# Side-chain swaps in an antibody Fv against translation initiation factor IF-1

The target was translation initiation factor IF-1 from Oceaniferula: MFDPPITTTGTINDTSRKPTYDVTLPNGKIIIGHLPKSQAPLREVLQSGDVVNLELTPYDLEKARIVGVVSSSDVTSDQAPA

The starting Fv, with its heavy (HC) and light (LC) chains each numbered sequentially: VH: QVQLQQSGADLVRPGASVKLSCTASGFTIDKEFMHWVKQRPEQGLEWIGRILPLIDDTKYAPKFQDKATLTADTSSNTAYLQLSSLTSEDTAVYYCGRLAPQDSWGQGTTLTVSS VL: DIVMTQSQKLMSTSVGDRVSITCKASQIISNYVAWYQQKPGQSPKPLIYLASNRHTGVPDRFTGSGSGTDFTLTINNVQSDDLADYFCLQDYDEPHTFGAGTKLELK

A model of the two together, with the target as the first chain:
């Protein structure tokens, strides 16, 4: 049976290995985030502390697609979009 | 809270140029892809292009490559769409916005090109 | 360019019915599909993102499904307020492309 993708937010903690990123989930777990093709220009702007939207599949909970950026100027903790 | 306020309706003559604006509040556009979409009554929605303002990175749909110019001013949190060499085919409503997952759209700007 | 085909231009329904609006991509696009509702004189309203996630404030009678090339927006228990145009959008690759739309009306 196919489960729907899991969406969450995470915080970029290391950009030294772009185009992959260490991303801290709300529970503190660090996973690998990657940019899909349409988001590739973000590799030039992502910094530690930036909050991003993530999608994980039920089949690989150690990796996520970065599917957007949440504004970094106002974020003090991980939050879902309203 | 999140708003995209677009410039008001405009009536212009063929051959002219126009610059439409889109000012964001509730978020900073610097690291956001700001998209522009054209809608004509019988033609549906067409993606024009997008800009990533912090690095001035742009991409255009092929049919708009020689028609549209996207710019942004991060200090005023405003994105711009310039349309050149206007014809009646450019009469439309133009939207600015962000796509999913944040997915937010301005109210639209009606442009009428009339001789 | 990726073509998004909404094969039904107009669908007639009754309040309380279940309606399924389809959208087919010309290539595999994973789940990078969004759905929008638009009423006359208004900007598009986001309903669904990443094929199956509802935006905040969207009633749970709206559900999205599909992956790959075939995507569906299902409206359960249709209400009169659901009369609108519905568009799919692929956010897989640039240029991003919309379906031509499906108009939902009451019989």

All structures and changes in binding described here were predicted and scored by a computational model, not measured.

## Round 1: LC p.Asn31Gln

In the starting design, LC Asn31 of CDR-L1 hydrogen-bonded to Glu55 and Arg65 on the target's strands. Lengthening it to glutamine was expected to help, and this variant became the running best.

LC Gln31 gave up those bonds and lay against Phe2 and Pro5 near the target's N-terminus. LC Ser67 also reached target Phe2 and HC Lys31 met target Val69, while LC Ser30 lost its bond to target Arg65. The extra methylene probably let the side chain trade exposed polar contacts, which compete with water, for nonpolar packing.

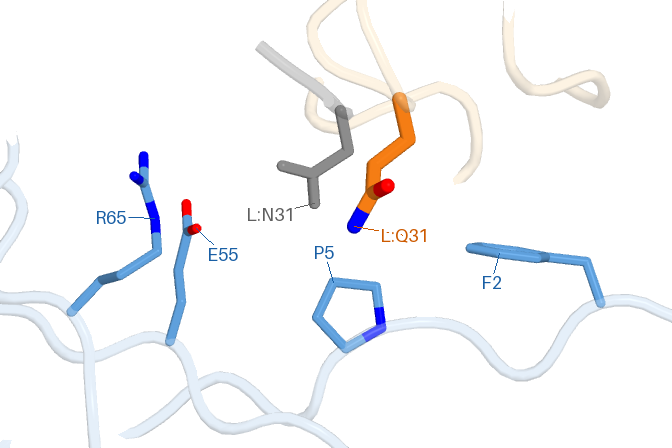
LC p.Asn31Gln is shown with the old side chain in gray, the new one in orange, and target Phe2, Pro5, Glu55 and Arg65 in blue. Dashes in these pictures mark polar contacts in a single prediction; the text counts only contacts that most of the models share.

## Round 2: LC unchanged, HC p.Pro101Asp

HC Pro101 in CDR-H3 rested on the target's strand residues Asn53 and Val67. With aspartate there, the design was far inferior by the score, and proline stayed.

The model could not place this variant reliably, so its contacts were unknown. Proline restrains the backbone and offers a nonpolar ring. Aspartate may have loosened the loop while bringing a charge up to the target's valine.

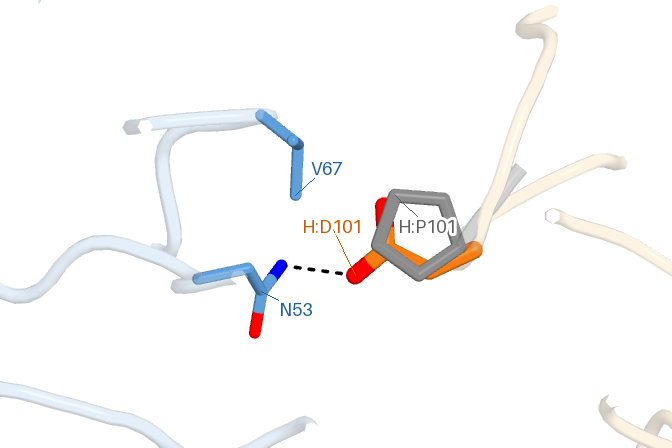
HC p.Pro101Asp is shown with target Asn53 and Val67.

## Round 3: HC p.Phe33Val + p.Ile55Leu

Both residues lay on a helical stretch of the target, HC Phe33 of CDR-H1 against Gln39, Pro41 and Leu42, and HC Ile55 of CDR-H2 against Glu44 and Val45. Together the swaps were expected to hurt badly, and neither was kept.

No dependable complex emerged. Replacing a broad aromatic ring with valine probably left part of the helix uncovered, although leucine's different branching could also have disturbed the fit. The pair did not separate these effects.

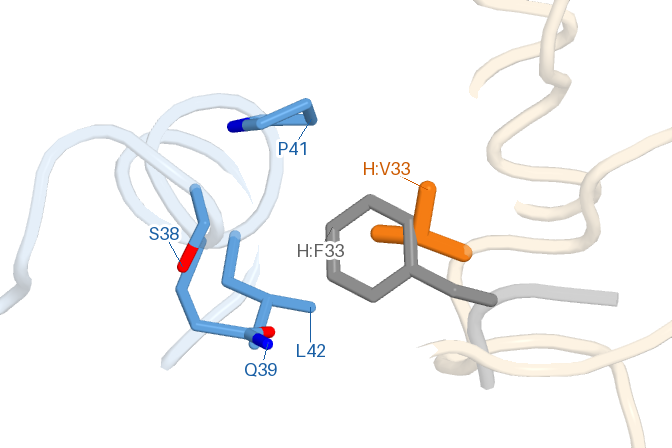
HC p.Phe33Val is shown beside target Ser38, Gln39, Pro41 and Leu42.

## Round 4: LC p.Tyr32Ile + p.Leu50His

LC Tyr32 both hydrogen-bonded to target Arg65 and lay against it, while LC Leu50 in CDR-L2 covered target Pro5 and Glu55. The double swap proved inferior by the score and was dropped.

LC Ile32 only grazed the arginine. LC His50 hydrogen-bonded to target Glu55 and packed against it and Val67, but no longer covered Pro5. The new bond apparently did not repay the lost contacts, though the cost could not be assigned to either swap alone.

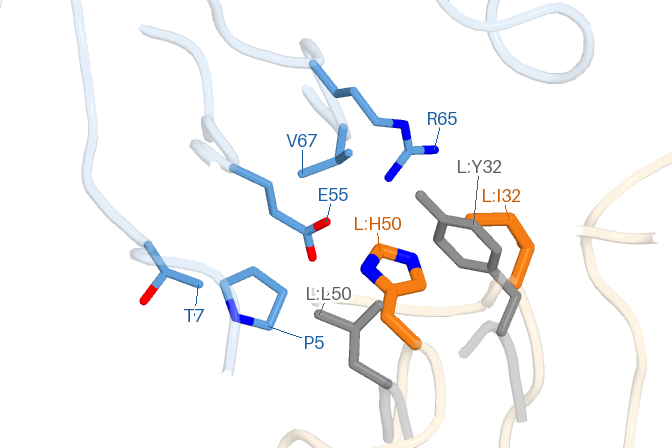
LC p.Tyr32Ile + p.Leu50His is shown with target Pro5, Thr7, Glu55, Arg65 and Val67.

## Round 5: HC p.Lys31Trp + LC p.Asn53Gln

HC Lys31 in CDR-H1 formed a salt bridge with target Asp50, hydrogen-bonded to the backbone of target Val45, and packed against that valine and Val69. LC Asn53 in CDR-L2 merely brushed target Thr7. The combination was expected to hurt severely, leaving the running best unchanged.

Its binding geometry was too uncertain to interpret. The lysine swap was the likelier cause, since a bulky, neutral indole cannot reproduce a flexible hydrocarbon stem ending in a positive charge. This round alone could not establish that.

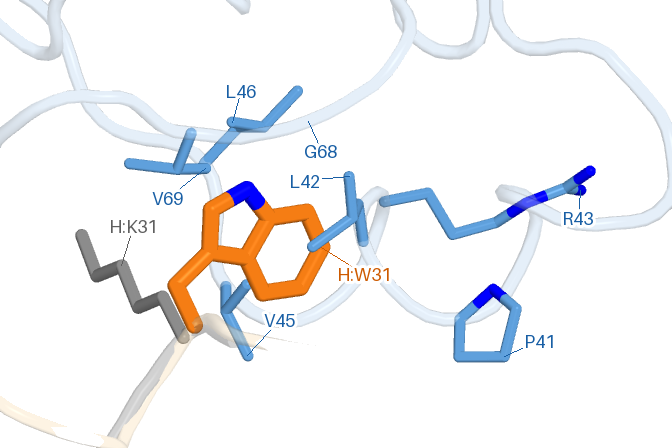
HC p.Lys31Trp, with the variant laid onto the earlier design's pose, is shown among target Leu42, Val45, Leu46 and Val69.

## Round 6: HC p.Gln102Arg + LC p.Ser52Thr

HC Gln102 in CDR-H3 hydrogen-bonded to target Asn53, and LC Ser52 in CDR-L2 made only glancing contact with target Pro4. By the score, the pair was inferior to the running best and was set aside.

HC Arg102 kept the bond to target Asn53, added one to the backbone of Val69, and formed a salt bridge with Asp74. LC Thr52 remained marginal. These contacts did not explain the decline, although ordering and desolvating a long charged side chain can cost more than its bonds return.

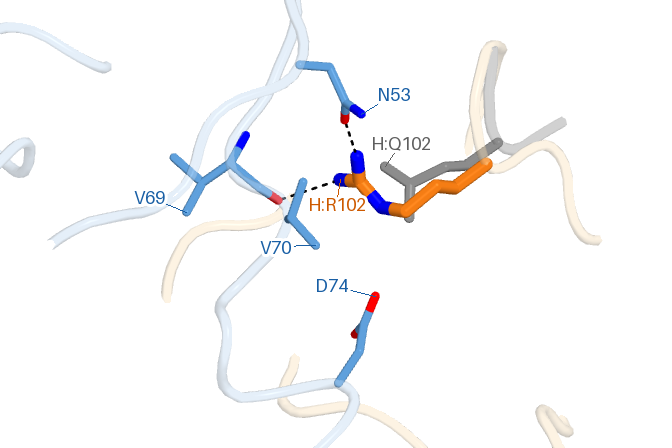
HC p.Gln102Arg is shown with target Asn53, Val69, Val70 and Asp74.

## Round 7: LC p.Gln31Trp + p.Asn53Gln

LC Gln31 lay on target Phe2 and Pro5, while LC Asn53 scarcely reached target Thr7. The variant was superior by the score, and both swaps entered the running best.

LC Trp31 packed against target Pro5, and LC Gln53 lightly touched target Pro4. Nearby, LC Tyr32 gained a hydrogen bond and packing with target Glu55, though HC Pro101 lost contact with target Val67. Aromatic rings pair well with proline, making tryptophan a plausible contributor, but the gain belonged to the two swaps together.

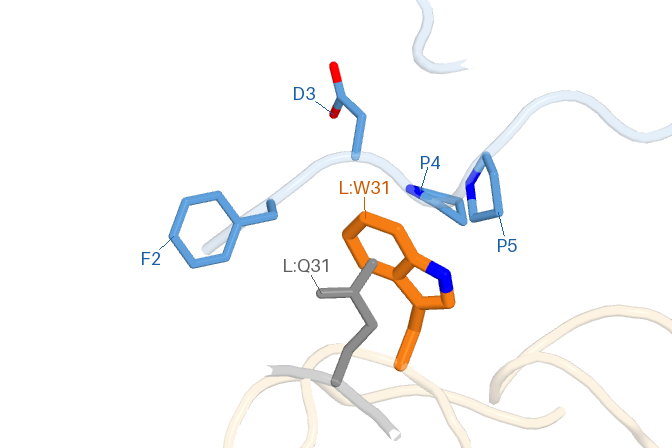
LC p.Gln31Trp is shown beside target Phe2, Asp3, Pro4 and Pro5.

## Round 8: HC p.Lys31Trp + p.Phe33Asn

HC Lys31 held its contacts with target Val45, Asp50 and Val69 and also hydrogen-bonded to Gln47. HC Phe33 covered target Gln39, Pro41 and Leu42. Replacing both was expected to do great harm, so the running best stood.

Again the model found no convincing arrangement. The swaps removed a positive charge and a nonpolar ring from the same loop, and either loss might have sufficed. The result echoed rounds 3 and 5 without isolating either position.

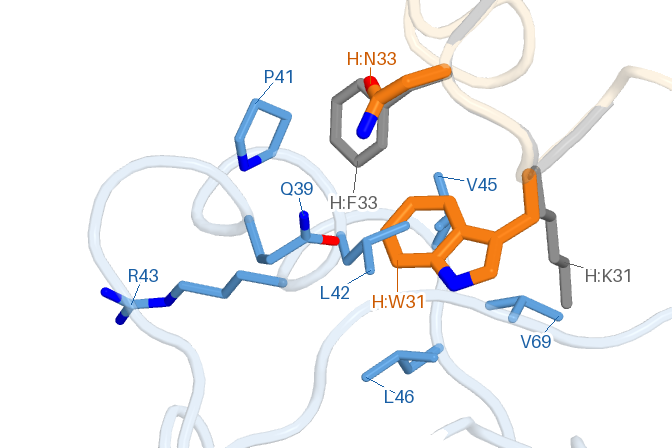
HC p.Lys31Trp + p.Phe33Asn, laid onto the earlier design's pose, is shown with target Gln39, Pro41, Leu42, Val45 and Val69.

## Round 9: LC p.Trp31Asn

LC Trp31 rested on target Pro5, and this swap restored the starting residue. The result was far inferior by the score, and tryptophan was retained.

LC Asn31 only skimmed target Pro5, Glu55 and Arg65, without recovering its original hydrogen bonds. LC Tyr32 also lost its hold on target Glu55, and LC Leu50 came off target Pro5. This single swap showed that tryptophan outscored asparagine here, probably because a larger side chain both reached the proline and supported neighboring contacts.

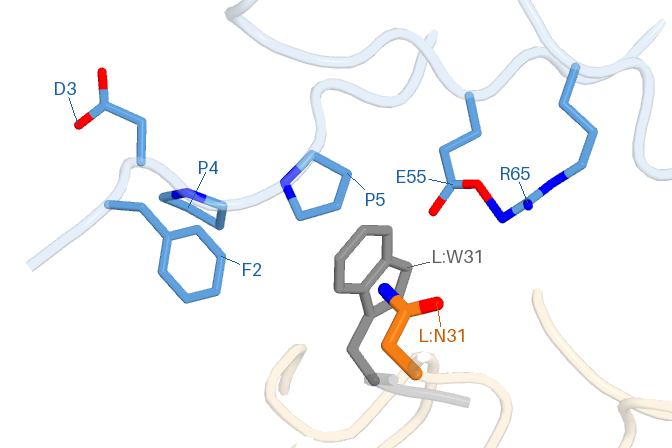
LC p.Trp31Asn is shown with target Phe2, Pro5, Glu55 and Arg65.

## Round 10: LC p.Thr56Arg

LC Thr56 in CDR-L2 had no consistent contact with the target. Arginine was expected neither to help nor to hurt appreciably, and it was not adopted.

LC Arg56 brushed Ser77 and Asp78 in the target's C-terminal tail, while LC Tyr32 lost its packing against target Glu55. A charge near a presumably mobile, solvent-exposed tail seemed to offer little.

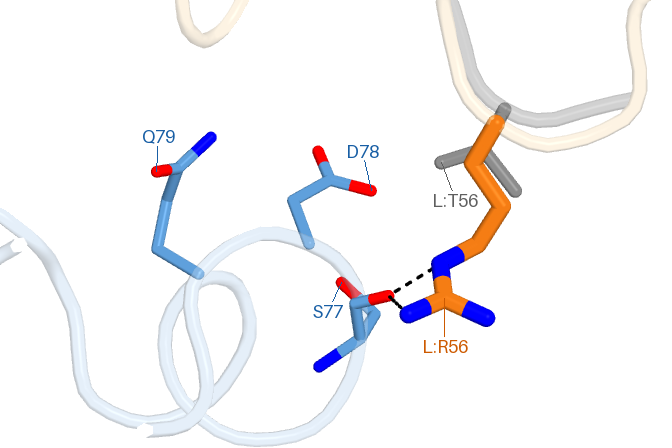
LC p.Thr56Arg is shown near target Ser77, Asp78 and Gln79.

## Round 11: HC p.Leu52Tyr

HC Leu52 in CDR-H2 sat against Pro41 and Leu42 of the target helix. Tyrosine was expected to hurt greatly, and leucine remained.

The variant could not be positioned with confidence. Leucine apparently suited a close-fitting nonpolar site, where a longer, rigid ring may have crowded the helix or buried its hydroxyl without a partner.

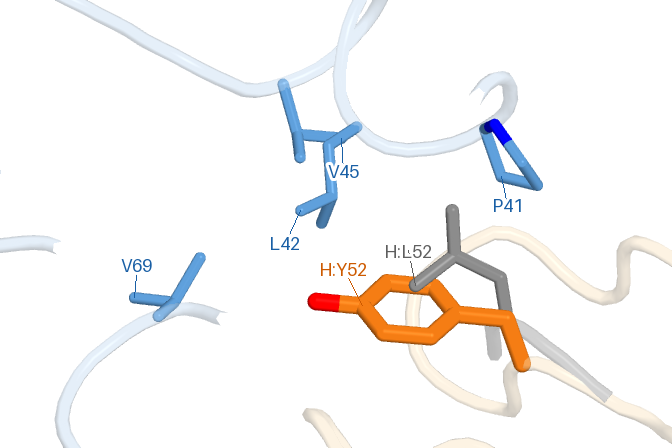
HC p.Leu52Tyr is shown with target Pro41, Leu42, Val45 and Val69.

## Round 12: HC p.Phe33Trp

HC Phe33 still lay across target Gln39, Pro41 and Leu42. The tryptophan variant was about level by the score, so the running best kept phenylalanine.

HC Trp33 packed against target Gln39 and Pro41 and hydrogen-bonded to the glutamine, but lost Leu42. That exchange appeared to balance out. Alongside the valine and asparagine variants, each of which carried another swap, it suggested a preference for a large aromatic side chain.

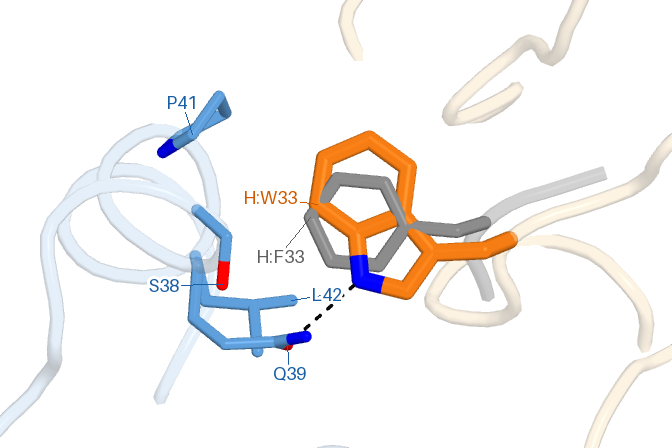
HC p.Phe33Trp is shown with target Ser38, Gln39, Pro41 and Leu42.

## Round 13: HC p.Glu32Gln

HC Glu32 in CDR-H1 was only loosely in contact with target Val69 and Ser71. Exchanging its carboxylate for an amide was expected to help, and the swap joined the running best.

HC Gln32 hydrogen-bonded to the backbone of target Val69, and the backbone of HC Thr28 gained a bond to target Ser71. LC Tyr32 lost its packing on target Glu55. Unlike charged glutamate, glutamine can donate a hydrogen bond to a backbone carbonyl. Removing a negative charge near target Asp74 may also have contributed.

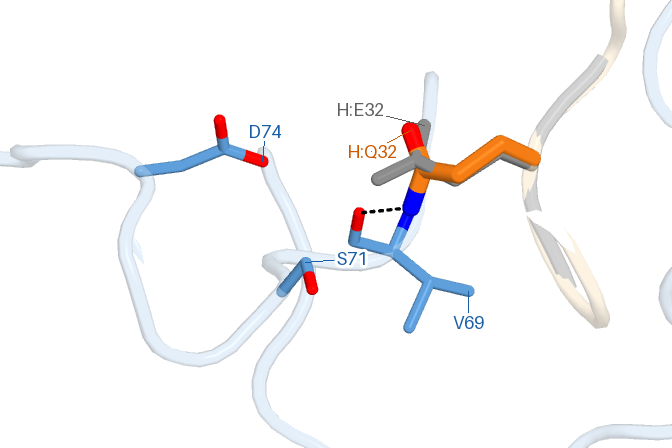
HC p.Glu32Gln is shown beside target Val69, Ser71 and Asp74.

## Round 14: LC p.Tyr32Trp

LC Tyr32 hydrogen-bonded to both Glu55 and Arg65 of the target. Tryptophan came out inferior by the score and was not carried forward.

LC Trp32 lay against the arginine but formed neither bond. Tyrosine's hydroxyl can both donate and accept hydrogen bonds, which probably suited this oppositely charged pair. The isoleucine of round 4 also lacked that group.

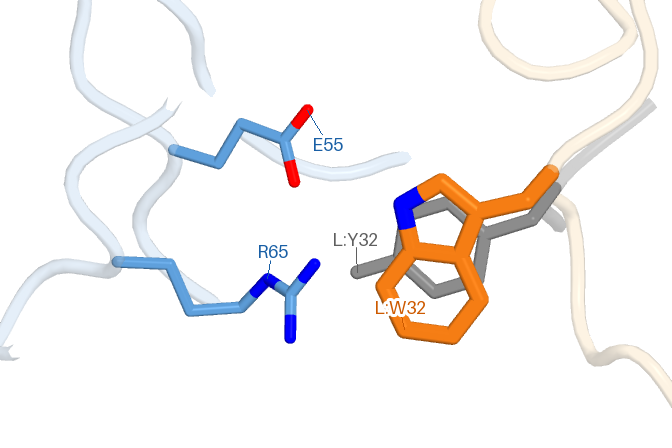
LC p.Tyr32Trp is shown with target Glu55 and Arg65.

## Round 15: HC p.Phe27Leu + p.Asp57Pro

HC Phe27 in CDR-H1 grazed target Ser71, Ser73 and Asp74, while HC Asp57 in CDR-H2 rested on target Pro41. The two swaps were expected to hurt, and the running best was left as it was.

HC Leu27 still skimmed target Ser71 and Asp74, and HC Pro57 still packed on target Pro41. Such similar contacts explained little. Either swap might have altered the shape of its own loop.

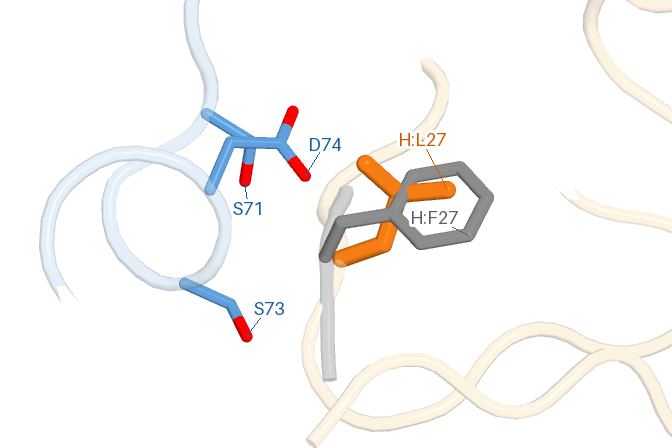
HC p.Phe27Leu is shown with target Ser71, Ser73 and Asp74.

## The final design

The overall best came from round 13 and carried HC p.Glu32Gln + LC p.Asn31Trp + LC p.Asn53Gln relative to the start. It was far superior to the starting design by the score, and its interface was predicted with confidence.

Its sequences were: VH: QVQLQQSGADLVRPGASVKLSCTASGFTIDKQFMHWVKQRPEQGLEWIGRILPLIDDTKYAPKFQDKATLTADTSSNTAYLQLSSLTSEDTAVYYCGRLAPQDSWGQGTTLTVSS VL: DIVMTQSQKLMSTSVGDRVSITCKASQIISWYVAWYQQKPGQSPKPLIYLASQRHTGVPDRFTGSGSGTDFTLTINNVQSDDLADYFCLQDYDEPHTFGAGTKLELK

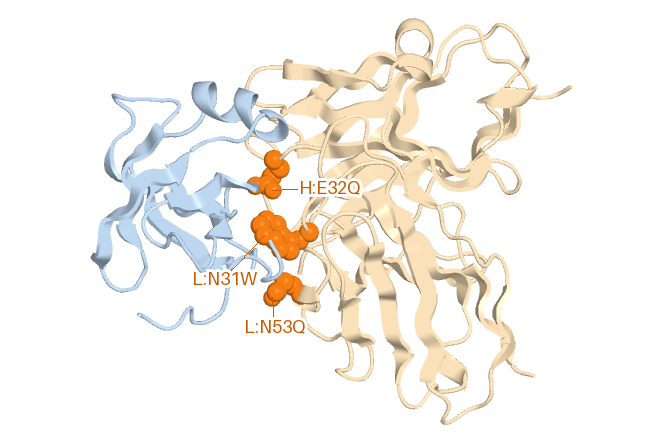
The whole final complex is shown with the target in pale blue, the binder in pale orange, and the side chains that differ from the start as orange spheres.

## What the predictions favored for this target

On the target's helical patch around Pro41, Leu42 and Val45, the predictions favored close nonpolar packing from an aromatic ring at HC 33 and leucine at HC 52, flanked by HC Leu54 and Ile55. Beside them, HC Lys31 paired with target Asp50, and a neutral amide at HC 32 bonded to the backbone of target Val69. Proline was preferred to aspartate at HC 101, against target Asn53.

On the light chain, the model favored a side chain at LC 31 large enough to cover target Pro5, with tryptophan in the best design and LC Leu50 alongside. Tyrosine at LC 32 suited target Glu55 and Arg65.

The predictions argued against tyrosine at HC 52, aspartate at HC 101, asparagine at LC 31 and loss of the LC 32 hydroxyl. Small side chains at HC 33 and tryptophan at HC 31 also looked unfavorable, though they were tested only alongside other swaps. Arginines reaching toward the target's acidic C-terminal region brought no predicted gain, even when a salt bridge formed.